Changing a nanobody against an antitoxin domain protein

The target is an antitoxin Xre/MbcA/ParS-like toxin-binding domain-containing protein from Pseudomonadota.

Target sequence: MKRGQLICHCFLREALRAIRAAADQCGDLDRALFWYRNEPLPPFGYKTAEQLVSDGRTDDLLRYIASLETGAAG

Starting nanobody, numbered sequentially along the chain: QVKLQESGGGLVQPGGSLRLSCASSVPISSLNSMGWYRQAPGKQRELVAGISSSGTTLYADSVKGRFTISRDDAKNTVFLQMNSLTTEDTAVYYCNAYGISGDYIYDYWGQGTQVTVSS

Predicted structure:
Amino acid sequence: MKRGQLICHCFLREALRAIRAAADQCGDLDRALFWYRNEPLPPFGYKTAEQLVSDGRTDDLLRYIASLETGAAG
Amino acid sequence: QVKLQESGGGLVQPGGSLRLSCASSVPISSLNSMGWYRQAPGKQRELVAGISSSGTTLYADSVKGRFTISRDDAKNTVFLQMNSLTTEDTAVYYCNAYGISGDYIYDYWGQGTQVTVSS
């Protein structure tokens, strides 16, 4: 049923961007998928990444994901 | 189409244990992530535990140390071992498969199995 239950949001493209950004960070697509849907994010009032994308805040989310790398002083 | 069938729910006393099973109609090695969610009456569905195709696990804080998710690829089944149950664990438990296939996000859910913890 996955094709018949395609996410019918205008945010499918944004969701894929966020999931891939998280996967690039942690090297594990499956972990990134669980994080995207389930991890409450304190800087965003404990909203999940999925909720932020649904709210149209994908760019804020992507900046947050990128900030997780800066601790390494790359 | 992926079909997920939960089993193993039931009535158990506080402090007891249950083991939930989720059988998949396709090889679970072909699915990105599988997991267990639960929903108590009047509450939102919440993550309980997840497991990736590589065996990486994730748990909700409320169940860490008490619940264990595992997989058996030969049986196409994911398990949730639930120990030290309390009445707060009472809910319908749903199996989920969630991931990406080409241009699609897939999100398959089972029908749910009731877990009731009551003295």

All structures and effects on binding are a prediction model's estimates, presumably sensible but not measured.

1. The first candidate makes two changes in the binder's CDR3 loop, Y98F and S101R. Tyr98 lies against target Leu33 and Arg37, while Ser101 has no lasting contact. Predicted affinity increases, and both changes are kept. Phe98 adds target Tyr36 to the old contacts, binder Ile100 reaches target Leu29, and Arg101 remains free. Losing the hydroxyl may let the ring settle better, though neither change is tested alone.

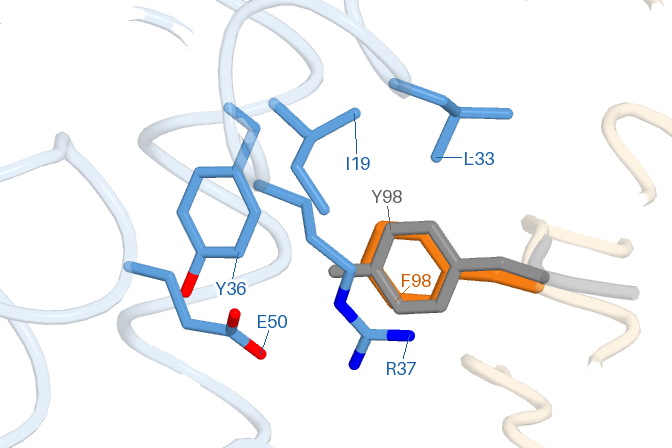
Y98F, with the old side chain in gray, the new in orange, and target residues including Leu33, Tyr36 and Arg37 in blue. In every panel, a dashed line is a polar contact in that particular model; the text follows the consensus of the predictions, so the two can differ.

2. S33T alters a CDR1 serine that rests on target Phe34. The candidate is a better predicted binder, and the change is carried forward. Thr33 touches target Asp30 and Leu33 as well as Phe34, so its extra methyl group probably fills a small gap beside the helix.

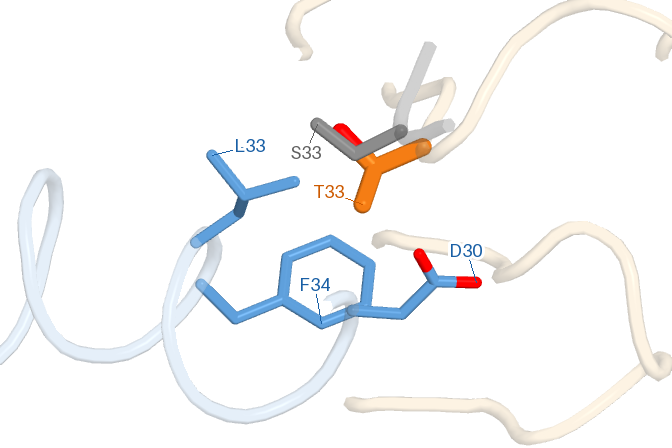
S33T beside target Asp30, Leu33 and Phe34.

3. L58G removes a CDR2 side chain that also meets target Phe34. Predicted affinity decreases sharply, and Leu58 stays. No reliable binding pose emerges. Glycine probably leaves the aromatic ring without a hydrophobic partner, and may loosen the binder's backbone.

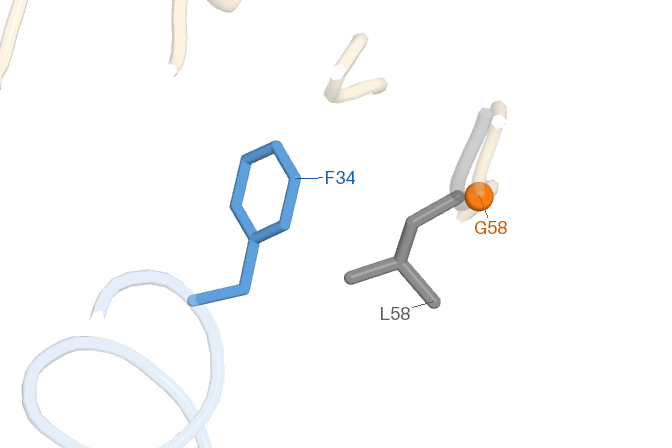
L58G, laid onto the earlier design's pose, with target Phe34.

4. N96D replaces an asparagine at the base of CDR3 that only grazes target Arg37. The change is predicted to impair binding severely and is dropped. The complex cannot be modelled with confidence. So slight a contact does not explain the loss, but a charge in a partly buried site may cost more than the nearby arginine repays.

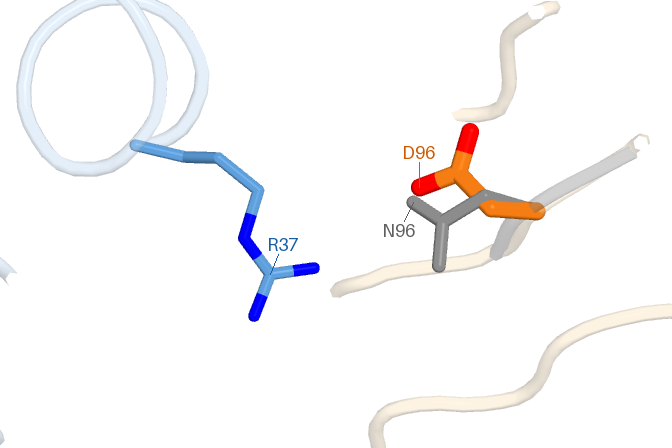
N96D, laid onto the earlier design's pose, with target Arg37.

5. S53K and F98W come together. Binder Ser53 hydrogen-bonds to target Asp30, and Phe98 sits against target Leu33, Tyr36 and Arg37. The candidate is expected to be a much weaker binder and is set aside. Its placement on the target is uncertain. Tryptophan may be too bulky, or lysine may disrupt a short polar contact, and the two effects cannot be separated.

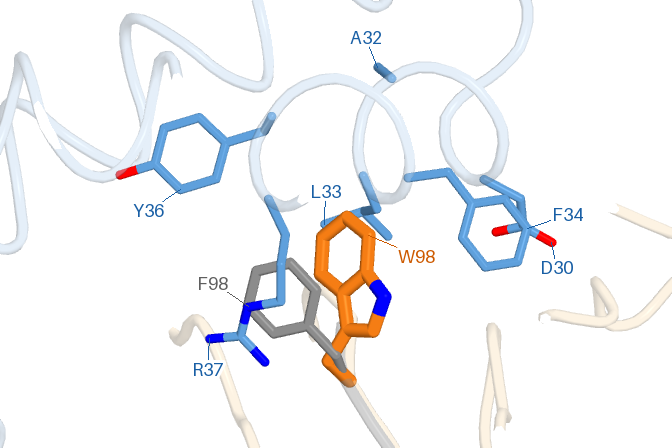
F98W, laid onto the earlier design's pose, among target residues including Leu33, Tyr36 and Arg37.

6. I51F changes a CDR2 residue in marginal contact with target Phe34. Predicted affinity is about the same, and Ile51 is retained. Phenylalanine makes no more contact than isoleucine does, which suggests that this side chain contributes little to the interface.

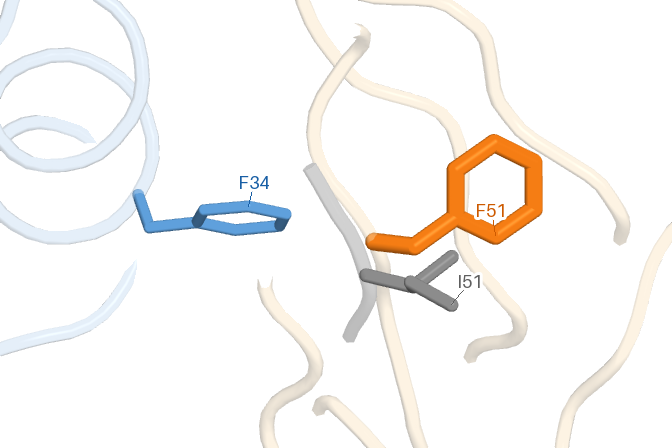
I51F near target Phe34.

7. I105K replaces a CDR3 isoleucine lying on target Leu12, Ala15 and Leu16. This is a far poorer predicted binder than the best design so far, and Ile105 stays. No dependable pose is found. The patch is nonpolar, and probably cannot compensate a lysine for the water it would lose there.

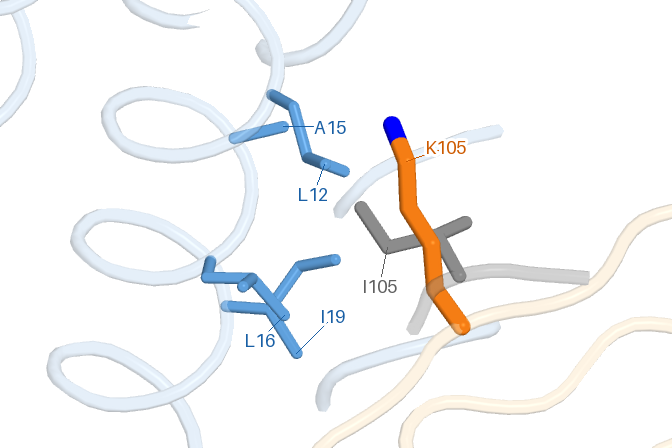
I105K, laid onto the earlier design's pose, with target Leu12, Ala15, Leu16 and Ile19.

8. G99A adds a methyl group to a CDR3 glycine that brushes target Leu33. It is predicted to diminish binding greatly and is discarded. Ala99 makes no stable contact. Although binder Ile100 gains target Leu33, Phe98 loses target Tyr36, and target Arg20 loses both a hydrogen bond to the binder's Gly102 backbone and a salt bridge to its Asp103. Glycine probably permits a loop shape that positions its neighbors.

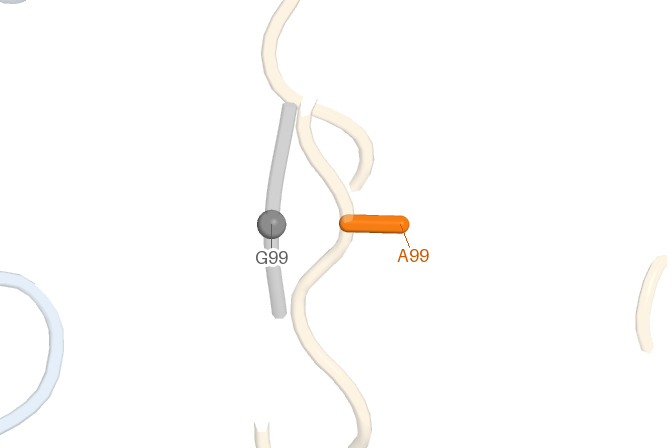
G99A, with the old binder laid onto the new pose and no target residue close enough to draw.

9. S52A and F98V alter binder Ser52, which touches target Asp30, and Phe98, which meets target Leu33, Tyr36 and Arg37. Predicted affinity decreases steeply, and neither change is kept. There is no trustworthy pose to inspect. Valine may be too short to replace the ring, though the missing serine hydroxyl could also matter.

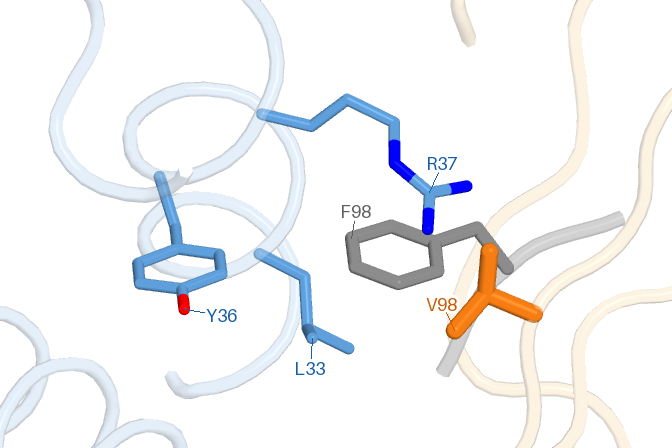
F98V with target Leu33, Tyr36 and Arg37.

10. T56Y changes a CDR2 threonine with no consistent target contact. It is predicted to boost binding and joins the best design so far. Tyr56 lies against target Arg31 and Phe34. The longer aromatic side chain apparently spans a distance that threonine cannot, offering a flat face suited to both partners.

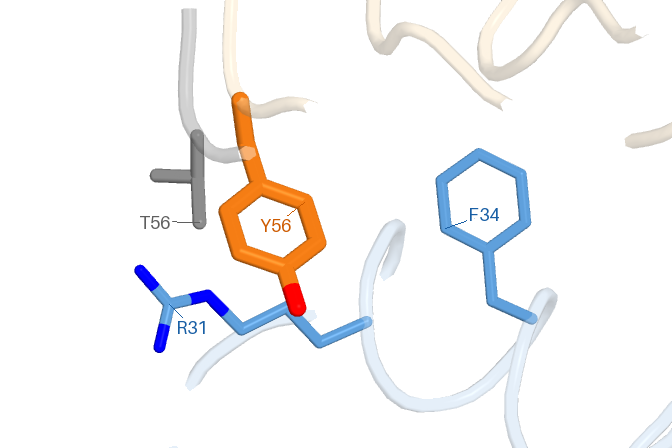
T56Y with target Arg31 and Phe34.

11. I51W returns to the binder isoleucine that skims target Phe34. Predicted affinity is essentially unchanged, so Ile51 again stays. Trp51 hardly meets the ring, although the backbones of binder Ser53 and Ser54 gain hydrogen bonds to target Asp30, and Ser54 gains one to target Asp28. These added bonds bring no evident net benefit.

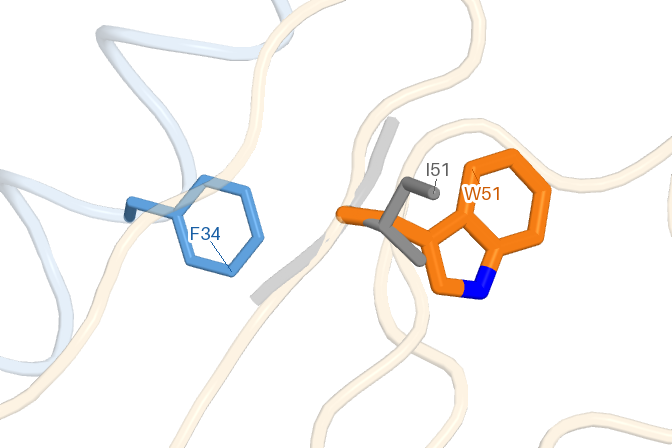
I51W near target Phe34.

12. N32L and I100P are paired. Binder Asn32 hydrogen-bonds to target Asp30 and touches Leu33, while Ile100 rests on target Leu16 and Ile19. The candidate is a much poorer predicted binder and is rejected. The pose shifts, with Leu32 keeping only target Leu33 and Pro100 meeting target Leu12. Contacts around target Asp30 rearrange, and binder Phe98 loses target Leu33. The lost asparagine hydrogen bond, proline's constraint on the loop, or both may be responsible.

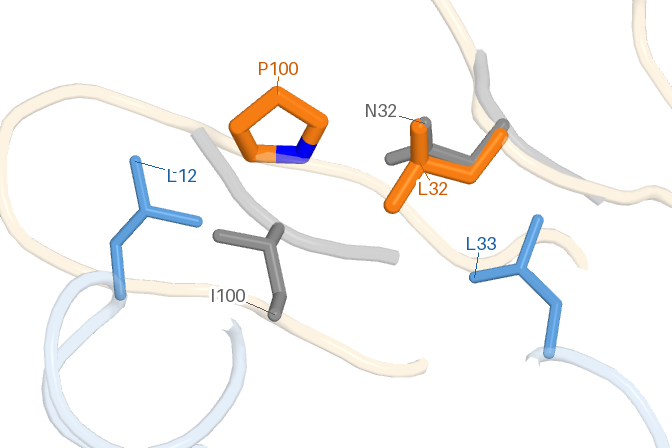
I100P and N32L, with the old binder laid onto the new pose, near target Leu12 and Leu33.

13. G99R puts a long, charged side chain on the binder glycine that lightly touches target Leu33. Predicted affinity decreases greatly, and Gly99 remains. Arg99 finds no steady partner. As with alanine, binder Ile100 gains target Leu33 while Phe98 loses target Tyr36. Similar results from such different residues suggest that the loop accommodates side chains poorly here.

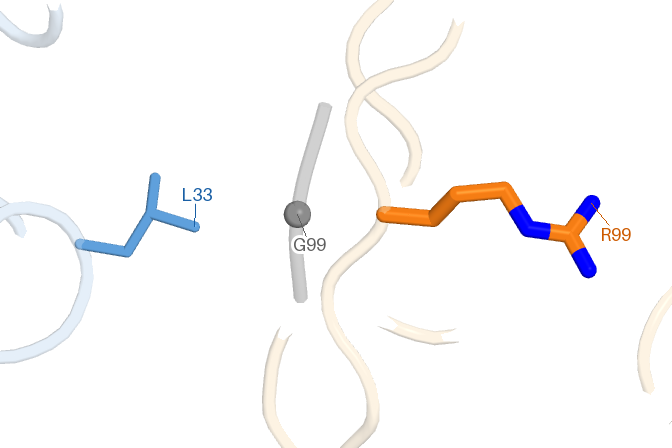
G99R near target Leu33.

14. Y56W and I105L alter binder Tyr56, which contacts target Arg31 and Phe34, and Ile105, which covers target Leu12, Ala15 and Leu16. Predicted binding holds about level, and neither change is adopted. Trp56 keeps the old contacts, adds target Asp30 and hydrogen-bonds to target Asp28. Leu105 retains only Leu12, and binder Asn32 loses its hydrogen bond to target Asp30. Gains and losses may cancel.

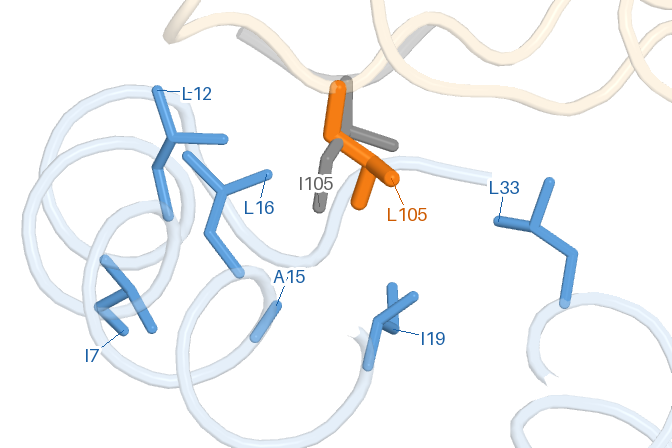
I105L among target residues including Leu12, Ala15 and Leu16.

15. L31I and I100L each exchange a binder residue for its isomer. Leu31 has no persistent contact, while Ile100 touches target Leu16 and Ile19. The candidate is expected to be a stronger binder and becomes the best design so far. Ile31 stays off the target, and Leu100 contacts target Leu16 and Leu29. Leucine's branching may fit better between these residues, but an indirect contribution from Ile31 cannot be excluded.

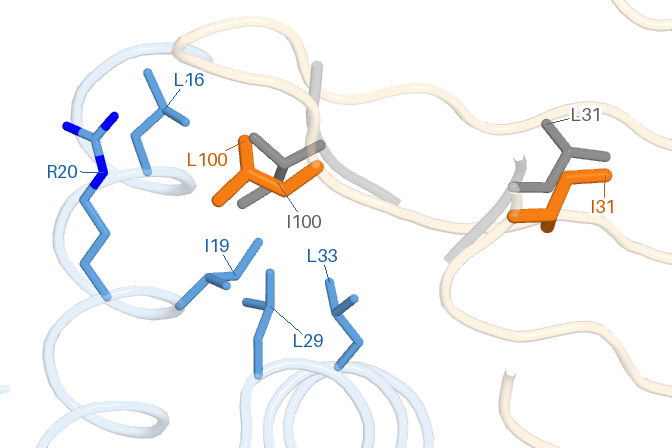
I100L and L31I, with target residues including Leu16, Ile19 and Leu29.

16. F98L and D103S change binder Phe98, set against target Leu33, Tyr36 and Arg37, and Asp103, which forms a salt bridge with target Arg20. The pair is predicted to impair binding and is not kept. Leu98 holds Leu33 and Arg37 but loses Tyr36, and Ser103 just brushes target Leu16. Arg20 loses both the salt bridge and its hydrogen bond to binder Gly102. Either the reduced packing or the lost polar contacts could account for the decline.

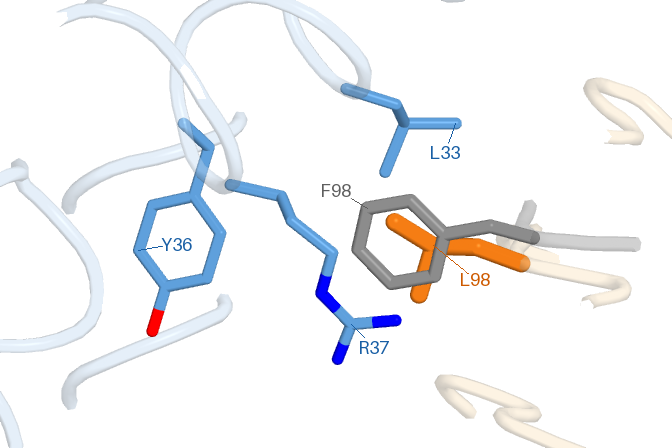
F98L with target Leu33, Tyr36 and Arg37.

The best design overall is candidate 15, carrying L31I, S33T, T56Y, Y98F, I100L and S101R. It is a far better predicted binder than the starting nanobody, and its interface is modelled with confidence.

Final sequence: QVKLQESGGGLVQPGGSLRLSCASSVPISSINTMGWYRQAPGKQRELVAGISSSGYTLYADSVKGRFTISRDDAKNTVFLQMNSLTTEDTAVYYCNAFGLRGDYIYDYWGQGTQVTVSS

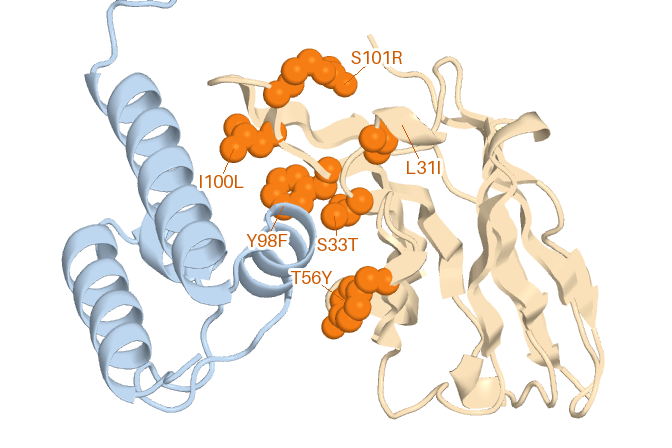
The whole final complex, with the target in pale blue, the binder in pale orange and side chains that differ from the start as orange spheres.

Against this target, the predictions favor close hydrophobic packing on a helical surface, bordered by polar contacts. Around target Leu33, Phe34, Tyr36 and Arg37, they favor phenylalanine at binder position 98, threonine at 33, leucine at 58 and an aromatic ring at 56. The nonpolar patch formed by target Leu12, Ala15, Leu16, Ile19 and Leu29 suits aliphatic side chains, supplied by binder Leu100 and Ile105.

At the borders, the favored design pairs small polar or acidic residues with the target's charges. Binder Asn32 and Ser53 hydrogen-bond to target Asp30, Asp103 and the Gly102 backbone hold target Arg20, and Asp107 forms a salt bridge with target Arg37. The binder's framework residues Tyr37 and Leu47 meet target Asn38, though their importance is untested.

The predictions favor keeping glycine at binder position 99, and disfavor glycine at 58, aspartate at 96 and lysine at 105. Proline at 100 and tryptophan, valine or leucine at 98 also look unfavorable, with less certainty because each comes with a second change. Added bulk at 51 is tolerated but offers no predicted gain.